# Antibody variants against a Nitrosomonas phage tail assembly chaperone

The target was a phage tail assembly chaperone from Nitrosomonas, or possibly one domain of it. Its modelled site combined an acidic loop with an adjoining helical surface, and the binder was an antibody Fv.

Target sequence: MAFKIAKNPTFKSRVEVDTPNHKGGHDRSTFMAEFSRTTVQELEELRKVPQADVMRRKLVGWDEFNGDDNQPVEYNEDTLEALISVPEALLGLTNAFWGSVVKGREKN

Starting antibody: VH: QVQLVQSGAEVKKPGSSVKVSCKASGGSLNIVFISWVRQAPGQGLEYLGWIVLITLTPKYNEKFKGRVTITADKSTSTAYMELSSLRSEDTAVYYCARTEVTLGFTFDPLDYWGQGTMVTVSS VL: DVVMTQSPLSLPVTLGQPASISCRSSQSLEYSKDSNDLYWFQQRPGQSPRRLIYKASNRDSGVPDRFSGSGSGTDFTLKISRVEAEDVGVYYCMQYRQFPYTFGQGTKLEIK

Predicted structure:
């Protein structure tokens, strides 16, 4: 089978966001993030920058992301900035991105 | 109660710059964007851009082509808008306004406005 | 940029009579079924703008019930059922659908 490289391909990862609640526990939310694929060279650069900047570069969409009114939250620059402003969401996105691009995770 | 208090009126010469402040008080547990909007005398409203107070990340209307710089100091909850290379057509009242975003990602745009800052550019 | 077009631009009204202001967008402002990113503002003489209507049809707190908003997609209307002297000012529609966010030209309401 011939090897092909698609221009700017994406992949999806499930994001888990654990938000502290007022009772000493956490509430879990999930959604599907869509990330652009990363070359080895870009991966080296991304390790050196803040995770919010990684998300600005690599998060290109999402699905299954509903707001308080149970309507979909549209992906755009305003909603991206709002999402990464929330520490628990940034952590969940970071875990989803790095977990997907680090091949060692697939080998257990 | 939410309040947005802006700095005082300014008179500037063409080619100079101006920096307008907007202090937000009343607090919010939600995500806060501060928007900047201007109004030339007798004219309508024009959107300049926003900043997220938590991330300090701005977004600009490309019409102003790098002449606008929006910053903030999160320790004082104060946003700033700087307009450089001033021209006579930049004479306007400059407003800040709040957009609140709930942690459930409901947007509530421009719900509170500052009192406005008159900037006059004259030779 | 999304172009917001208001009509009329000047609206003289007799006290106690109804008023109606039209706003048309160059693109649909519907982001989900029955939800539109259209907002109405009032600017009384010498004052900052004040939001009246959010998401096309919802009155903000403290806005009198004589104000109502309607419409969807590209065509929206602000109505005042009985104009009062305090309603004098300029009314703006704004879209919050696509950056940069844009306003209509304004409608100046005056008592004749």
């Amino acid at each position: 089978m011939a090897f092909k490289i698609a221009k700017n391909p994406t992949f999806k990862s499930r994001v888990e966001v654990d938000t502290p609640n007022h009772k000493g526990g956490h509430d879990r939310s999930t959604f599907m993030a869509e990330f652009s694929r990363t070359t080895v060279q870009e991966l080296e650069e991304l390790r050196k920058v803040p995770q919010a900047d990684v998300m600005r570069r690599k998060l290109v969409g999402w699905d299954e992301f509903n707001g308080d009114d149970n309507q979909p939250v549209e992906y755009n620059e305003d909603t991206l900035e709002a999402l990464i402003s929330v520490p628990e969401a940034l952590l969940g996105l970071t875990n989803a991105f790095w977990g997907s691009v680090v091949k060692g995770r697939e080998k257990n | 109660q939410v309040q947005l208090v802006q700095s005082g009126a300014e008179v500037k010469k063409p080619g100079s710059s101006v920096k307008v402040s907007c202090k937000a008080s009343g607090g919010s547990l939600n995500i806060v964007f501060i928007s900047w909007v201007r109004q030339a005398p007798g004219q309508g409203l024009e959107y300049l851009g926003w900043i997220v107070l938590i991330t300090l990340t701005p977004k600009y209307n490309e019409k102003f082509k790098g002449r606008v710089t929006i910053t903030a100091d999160k320790s004082t909850s104060t946003a700033y808008m700087e307009l450089s290379s001033l021209r006579s057509e930049d004479t306007a009242v400059y407003y800040c306004a709040r957009t609140e975003v709930t942690l459930g990602f409901t947007f509530d745009p421009l719900d509170y406005w500052g009192q406005g800052t008159m900037v006059t550019v004259s030779s | 940029d999304v172009v917001m077009t208001q009509s009329p631009l000047s609206l003289p009204v007799t006290l106690g009579q109804p008023a109606s202001i039209s706003c048309r967008s160059s693109q649909s402002l519907e982001y989900s079924k029955d939800s539109n990113d259209l907002y109405w503002f009032q600017q009384r003489p010498g004052q900052s703008p004040r939001r009246l209507i959010y998401k096309a049809s919802n009155r903000d707190s403290g806005v009198p019930d004589r104000f109502s908003g309607s419409g969807s997609g590209t065509d929206f209307t602000l109505k005042i059922s009985r104009v009062e002297a305090e309603d004098v000012g300029v009314y703006y529609c704004m879209q919050y659908r696509q950056f940069p966010y844009t306003f209509g030209q304004g409608t100046k309401l005056e008592i004749k």

The target loop ran from Phe65 to Asn76 and carried Asp68 and Glu74. The helical stretch beyond it presented Glu77, Asp78 and Glu81 alongside the nonpolar Ala82 and Leu83. Numbering is sequential along each chain and follows no antibody scheme.

All structures and outcomes were computed, and none was confirmed by experiment. Each variant was built on and compared with the reference, the best design up to that point.

## Variant 1: heavy-chain p.Thr55Gln

Heavy-chain Thr55, in CDR-H2, hydrogen-bonded to target Glu81 and rested against Ser85. With glutamine in its place, predicted binding was essentially unchanged, and the starting antibody remained the reference. Gln55 made no lasting contact, while heavy-chain Trp50 gained one with target Glu77. The threonine's hydrogen bond therefore seemed dispensable.

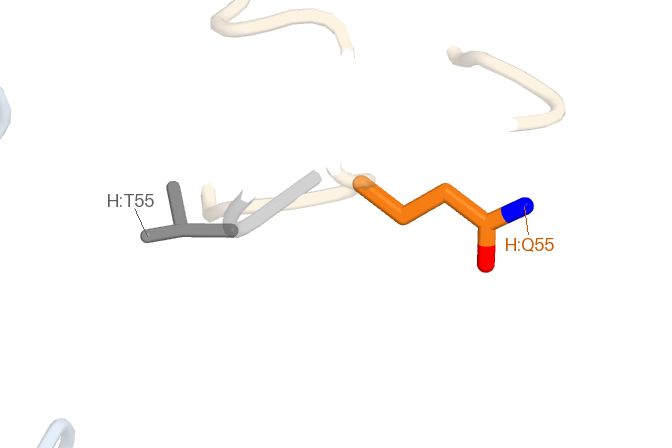
Heavy-chain p.Thr55Gln, with the old side chain (gray) overlaid on the pose of the new (orange); target residues, blue in other close-ups, were too distant to draw. Dashes in these pictures mark polar contacts in a single prediction; some don't hold up in repeat predictions, and the text doesn't count them.

## Variant 2: heavy-chain p.Thr57Ser and p.Gly104Leu

Heavy-chain Thr57 in CDR-H2 hydrogen-bonded to target Arg56 and touched Glu81, while Gly104 in CDR-H3 formed a backbone-to-backbone hydrogen bond with target Asp68. Serine and leucine, respectively, were predicted to be tolerated, though neither was kept. Ser57 bonded to Glu81, and Leu104 preserved the backbone bond while leaning on Asp68. These gains may have offset the loss of the Arg56 contact and of a bond from heavy-chain Thr102 to Asp68.

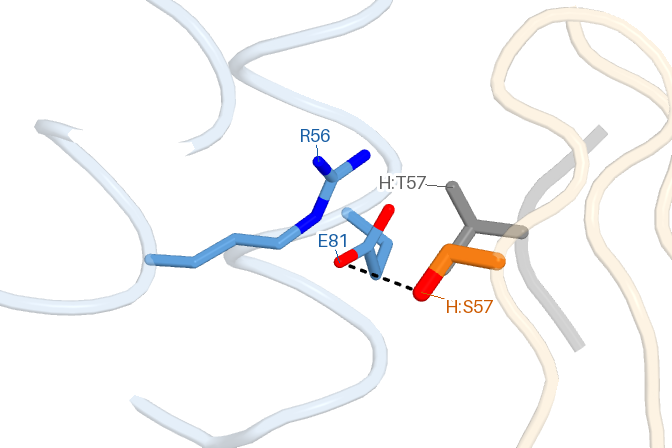
Heavy-chain p.Thr57Ser beside target Arg56 and Glu81.

## Variant 3: heavy-chain p.Phe107Leu and light-chain p.Tyr96His

Heavy-chain Phe107 in CDR-H3 lay against target Asp78 and Thr79, and light-chain Tyr96 in CDR-L3 hydrogen-bonded to Asp78. The two replacements improved predicted binding, and this variant became the reference.

Leu107 contacted target Glu74 and Thr79, while His96 touched Asp78 and formed hydrogen bonds to Asn76. Heavy-chain Phe33, Trp50 and Val101 gained packing along the helix, although heavy-chain Thr55 and Thr57 lost hydrogen bonds. The smaller side chains may have let the helix settle more snugly, but their contributions could not be separated.

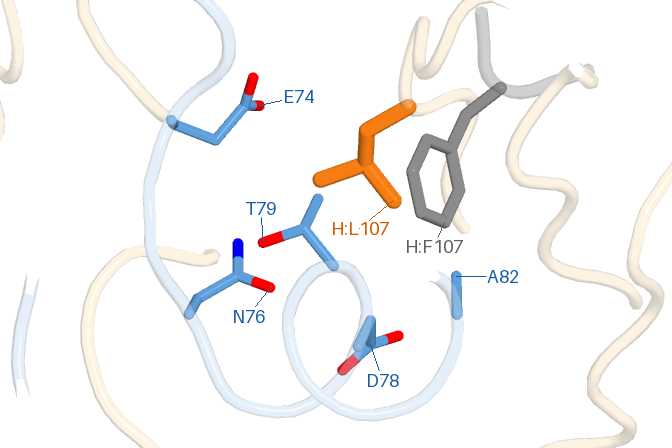
Heavy-chain p.Phe107Leu among target Glu74, Asn76, Asp78, Thr79 and Ala82.

## Variant 4: heavy-chain p.Phe33Tyr and p.Thr106Leu

Heavy-chain Phe33 in CDR-H1 covered target Asp78, Glu81 and Ala82, and Thr106 in CDR-H3 hydrogen-bonded to target Asp68. Predicted affinity was far lower with tyrosine and leucine there, and both were dropped. The antibody could not be placed reliably, leaving no contacts to interpret. A crowded tyrosine hydroxyl and the removal of the threonine's hydroxyl were both possible causes.

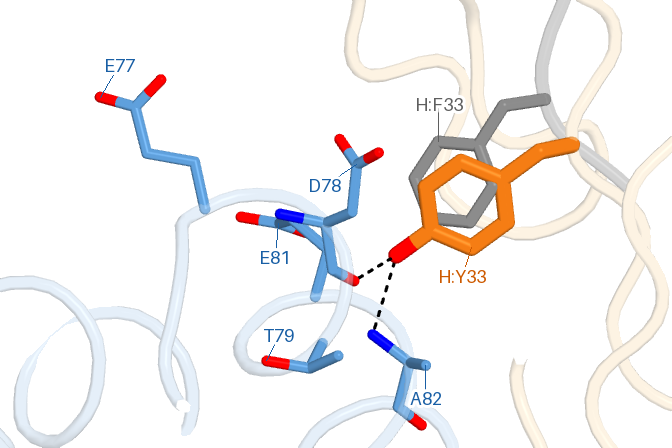
Heavy-chain p.Phe33Tyr with target Glu77, Asp78, Thr79, Glu81 and Ala82.

## Variant 5: heavy-chain p.Phe105Ile

Heavy-chain Phe105 in CDR-H3 occupied a hydrophobic patch formed by target Phe65, Val73, Ala82 and Leu83. Isoleucine was predicted to be severely damaging and was not retained. No dependable arrangement of the complex emerged. Since this replacement stood alone, hydrophobicity was apparently insufficient: a short, branched side chain probably could not reproduce the reach and flat face of the ring.

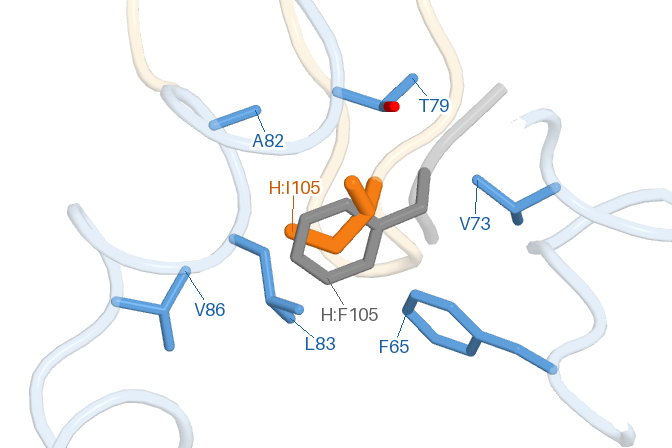
Heavy-chain p.Phe105Ile with target Phe65, Val73, Thr79, Ala82, Leu83 and Val86.

## Variant 6: heavy-chain p.Thr55Gln and p.Phe105Leu

In this reference, heavy-chain Thr55 only grazed target Glu81 and Ser85, whereas heavy-chain Phe105 sat in the hydrophobic patch. Replacing them with glutamine and leucine greatly reduced predicted binding, so the reference stood. The modelled orientation was again uncertain. Glutamine had been tolerated in the starting antibody, which made loss of the aromatic ring the likelier cause.

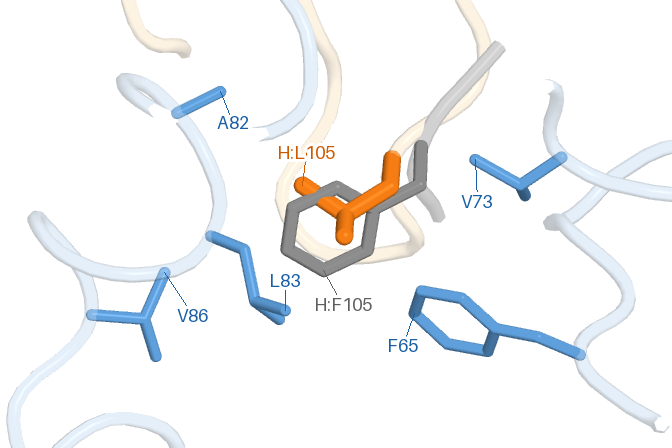
Heavy-chain p.Phe105Leu with target Phe65, Val73, Ala82, Leu83 and Val86.

## Variant 7: heavy-chain p.Val52Tyr and light-chain p.Tyr31Lys

Heavy-chain Val52 in CDR-H2 touched target Glu81, and light-chain Tyr31 in CDR-L1 touched target Glu74. The pair of replacements left predicted affinity about the same and was not carried forward. Tyr52 added contact with target Ala82 and a hydrogen bond to Ser85, while Lys31 reached Glu74 and Tyr75. However, heavy-chain Ile31, Phe33 and Val101 all lost contact with Ala82, suggesting that new packing had merely displaced old.

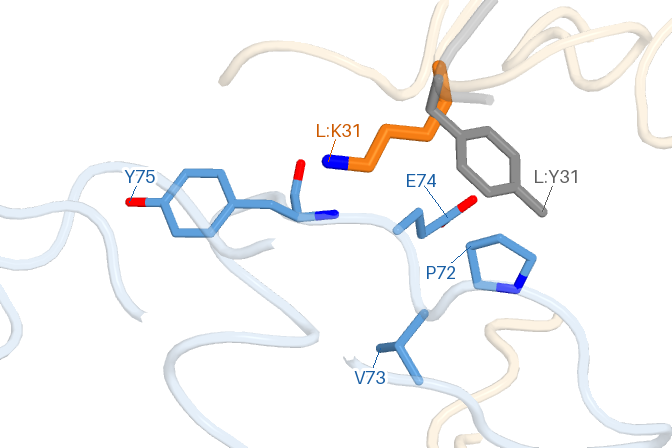
Light-chain p.Tyr31Lys beside target Pro72, Val73, Glu74 and Tyr75.

## Variant 8: heavy-chain p.Phe33Tyr and p.Trp50His

Heavy-chain Phe33 lay over target Asp78, Glu81 and Ala82. Trp50 in CDR-H2 spanned target Glu77, Asp78 and Glu81, hydrogen-bonding to Asp78. With tyrosine and histidine installed, predicted binding was sharply reduced, and the variant was set aside. Its structure was too uncertain to supply contacts. Histidine offers less surface than tryptophan, but p.Phe33Tyr, shared with variant 4, was also suspect, although never tested alone.

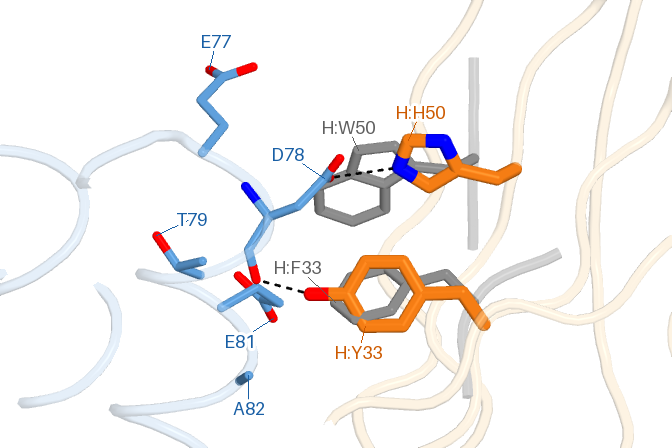
Heavy-chain p.Phe33Tyr and p.Trp50His with target Glu77, Asp78, Thr79, Glu81 and Ala82.

## Variant 9: heavy-chain p.Ile31Met

Heavy-chain Ile31 in CDR-H1 rested on target Ala82. Methionine gave a much lower predicted affinity and was discarded. No trustworthy placement was obtained, and the modest original contact did not explain so large an effect. The branched isoleucine may have helped to shape its own loop in a way that flexible methionine could not.

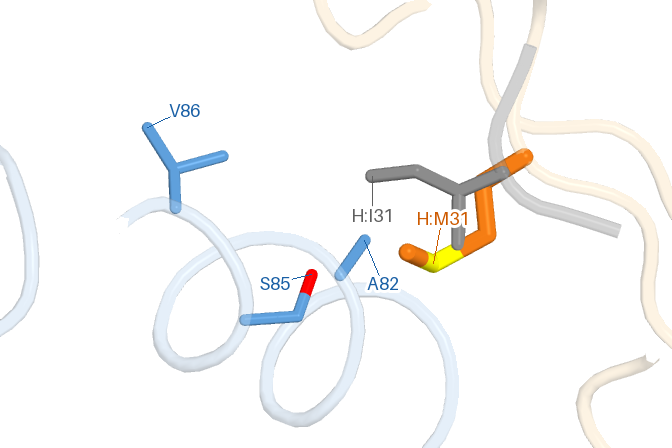
Heavy-chain p.Ile31Met near target Ala82, Ser85 and Val86.

## Variant 10: heavy-chain p.Ile54Lys and p.Asp108Asn

Heavy-chain Ile54 in CDR-H2 brushed target Ser85, and Asp108 in CDR-H3 had no persistent target contact. Lysine and asparagine were together predicted to be advantageous, and both entered the reference.

The contacts did not account for the gain: Lys54 still only skimmed Ser85, Asn108 remained unengaged, and heavy-chain Phe33 lost contact with target Ala82. Both replacements made the antibody's net charge more positive, which plausibly suited this acidic site.

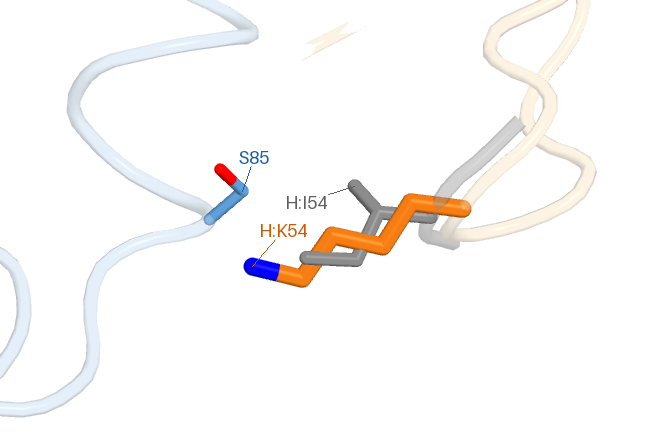
Heavy-chain p.Ile54Lys near target Ser85.

## Variant 11: heavy-chain p.Val52Leu

Heavy-chain Val52 sat against target Glu81. Lengthening it to leucine produced a higher predicted affinity and a new reference. Leu52 kept the Glu81 contact, heavy-chain Phe33 regained target Ala82, and heavy-chain Lys54 now met target Ser85 and hydrogen-bonded to its backbone. A little extra volume apparently helped to seat neighbouring residues, where the bulkier tyrosine of variant 7 may have displaced them.

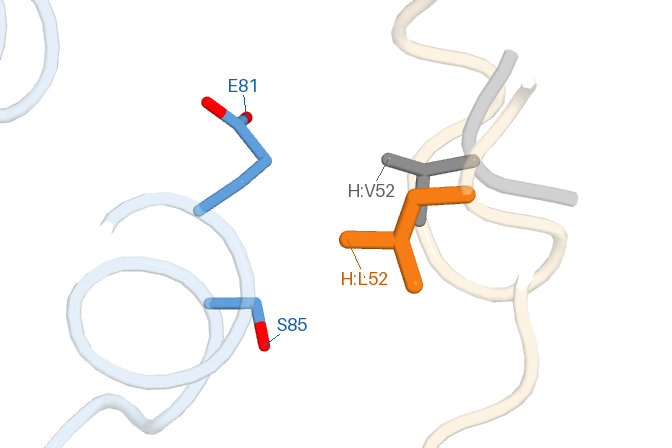
Heavy-chain p.Val52Leu beside target Glu81 and Ser85.

## Variant 12: heavy-chain p.Phe105Tyr and p.Leu107Tyr

Heavy-chain Phe105 contacted target Phe65, Val73, Ala82 and Leu83, while heavy-chain Leu107 contacted Glu74 and Thr79. Tyrosine at both positions was predicted to be highly damaging and was not adopted. Tyr107 gained hydrogen bonds to target Asn76 and Asp78, but Tyr105 retained only Phe65 and Leu83. A hydroxyl probably fitted poorly in the nonpolar patch, although a cost from Tyr107 could not be excluded.

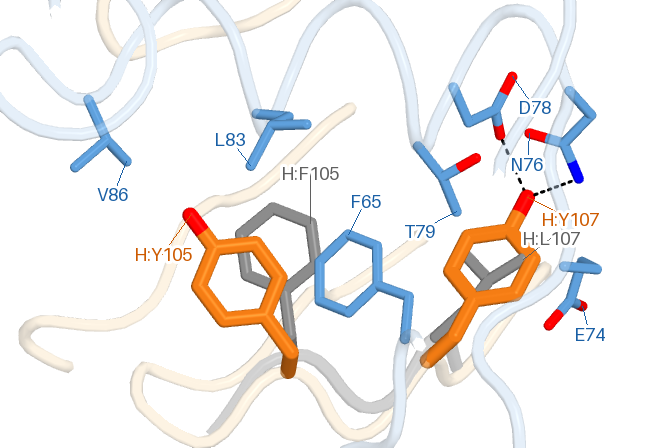
Heavy-chain p.Phe105Tyr and p.Leu107Tyr with target Phe65, Glu74, Asn76, Asp78, Thr79 and Leu83.

## Variant 13: heavy-chain p.Lys54Glu and p.Gly104Leu

Heavy-chain Lys54 and Gly104 hydrogen-bonded to the backbones of target Ser85 and Asp68, respectively. Predicted binding was reduced by their replacement, and the reference was kept. Glu54 had no stable contact, Leu104 touched Asp68 without the backbone bond, and light-chain His96 lost a hydrogen bond to target Asp78. Because Leu104 had been tolerated in variant 2, charge repulsion from Glu54 was a plausible cause, though the backbone bond had survived in that earlier case.

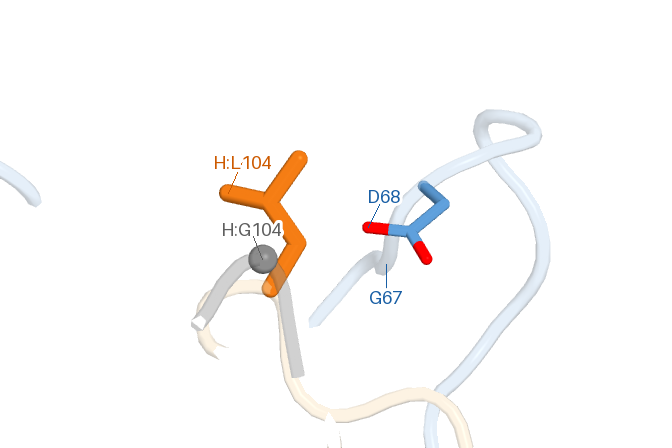
Heavy-chain p.Gly104Leu beside target Gly67 and Asp68.

## Variant 14: light-chain p.Asp37His and p.Tyr101Asn

Light-chain Asp37 in CDR-L1 lay against the like-charged target Glu74, and Tyr101 in CDR-L3 both touched and hydrogen-bonded to target Asp78. Histidine and asparagine lowered predicted affinity and were not kept. His37 formed a hydrogen bond to Glu74, but Asn101 fell out of contact, and light-chain Lys55 moved its salt bridge from target Glu74 to Asp69. Losing the tyrosine's hold on Asp78 may have outweighed any relief of repulsion.

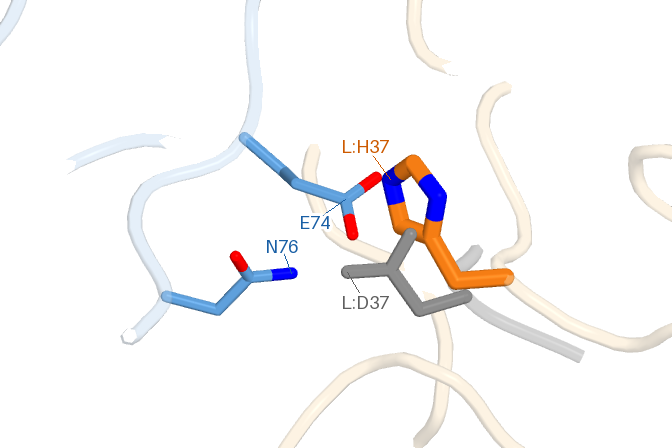
Light-chain p.Asp37His near target Glu74 and Asn76.

## Variant 15: heavy-chain p.Leu107His

Heavy-chain Leu107 nestled against target Glu74 and Thr79. Histidine was predicted to be tolerated without clear benefit, so leucine stayed. His107 kept those contacts, reached target Asp78 and hydrogen-bonded to both carboxylates. The new bonds perhaps only repaid the cost of stripping water from the polar groups.

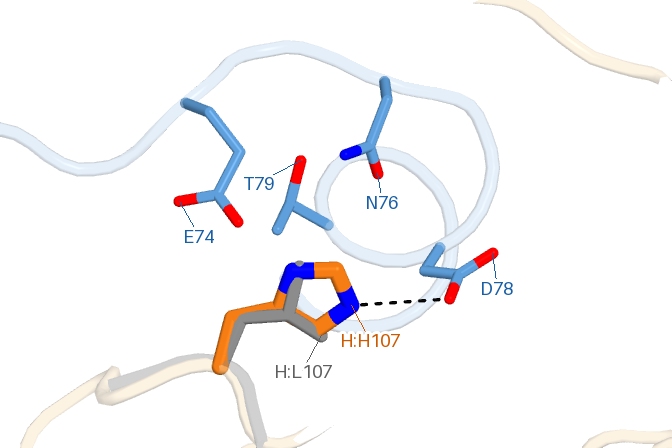
Heavy-chain p.Leu107His among target Glu74, Asn76, Asp78 and Thr79.

## Variant 16: light-chain p.Tyr31Asp and p.His96Phe

Light-chain Tyr31 lay along target Pro72, Val73 and Glu74, while light-chain His96 hydrogen-bonded to target Asp78 and made a backbone hydrogen bond to Asn76. Predicted binding was greatly reduced with aspartate and phenylalanine, and neither was retained. Asp31 touched only Glu74, bringing like charges together. Phe96 kept the backbone bond and its packing but lost the hydrogen bond to Asp78. Repulsion, poorer coverage of the loop and the missing bond could each have contributed.

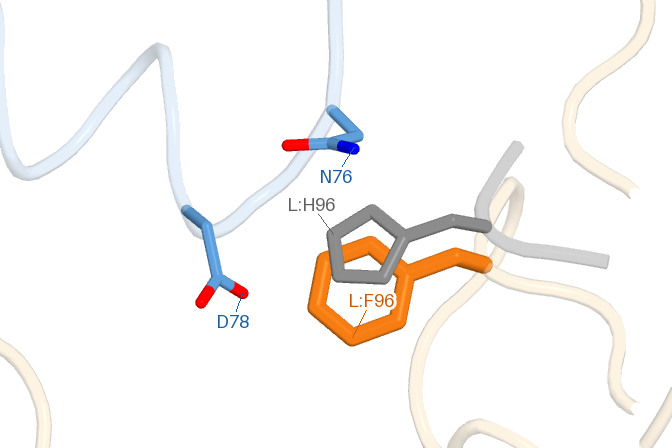
Light-chain p.His96Phe beside target Asn76 and Asp78.

## Variant 17: heavy-chain p.Trp50Tyr and light-chain p.Tyr101Lys

Heavy-chain Trp50 and light-chain Tyr101 both pressed on and hydrogen-bonded to target Asp78, with Trp50 also covering Glu77 and Glu81. These replacements were predicted to be damaging, and the reference remained. Lys101 formed a salt bridge with Asp78, but Tyr50 scarcely reached the helix. The charge pair apparently could not compensate for the lost aromatic packing and hydrogen bonds.

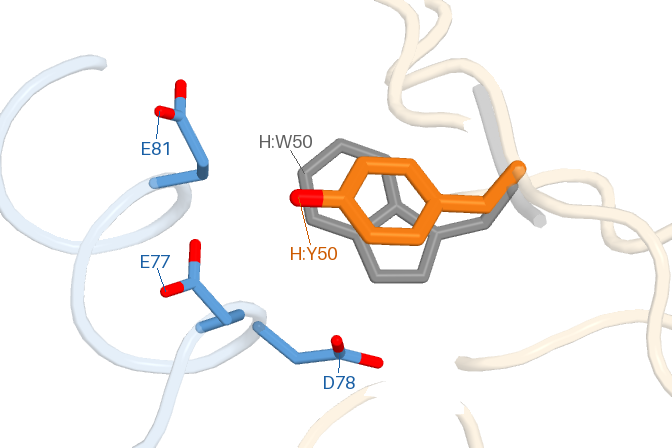
Heavy-chain p.Trp50Tyr with target Glu77, Asp78 and Glu81.

## The resulting antibody

Variant 11 was the best overall, with predicted binding greatly improved over the start and a confidently modelled interface. It carried heavy-chain p.Val52Leu, p.Ile54Lys, p.Phe107Leu and p.Asp108Asn, together with light-chain p.Tyr96His.

Final antibody: VH: QVQLVQSGAEVKKPGSSVKVSCKASGGSLNIVFISWVRQAPGQGLEYLGWILLKTLTPKYNEKFKGRVTITADKSTSTAYMELSSLRSEDTAVYYCARTEVTLGFTLNPLDYWGQGTMVTVSS VL: DVVMTQSPLSLPVTLGQPASISCRSSQSLEYSKDSNDLYWFQQRPGQSPRRLIYKASNRDSGVPDRFSGSGSGTDFTLKISRVEAEDVGVYYCMQHRQFPYTFGQGTKLEIK

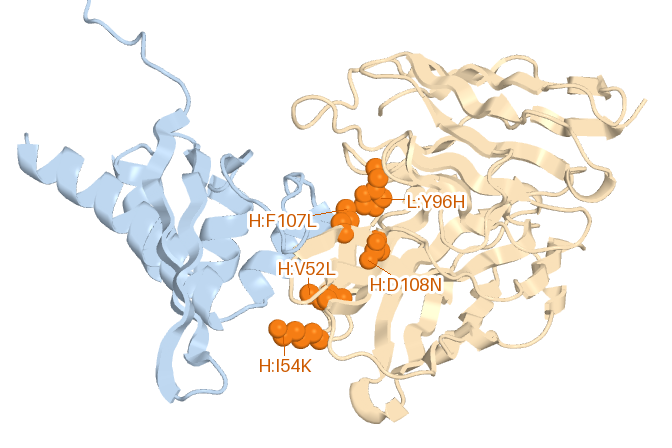
The whole final complex, with the target pale blue, the antibody pale orange and side chains that differ from the start as orange spheres.

## What this target asked of a binder

The predictions favored phenylalanine at heavy-chain 105 against target Phe65, Val73, Ala82 and Leu83, and isoleucine at heavy-chain 31 beside Ala82. Single replacements supported both preferences. Paired replacements further suggested keeping the aromatic group around target Asp78: heavy-chain Phe33 for packing, with heavy-chain Trp50 and light-chain His96 and Tyr101 also supplying hydrogen bonds.

Around this core, the predictions favored leucine at heavy-chain 52 against target Glu81, leucine or histidine at heavy-chain 107, and the more positive combination of heavy-chain Lys54 and Asn108. They disfavored aliphatic side chains at heavy-chain 105, methionine at heavy-chain 31, and combinations that added hydroxyls to the core phenylalanines, shrank heavy-chain Trp50, or put acids at heavy-chain 54 or light-chain 31. On the whole, extra hydrogen bonds or salt bridges were not enough to improve predicted binding when close packing was lost.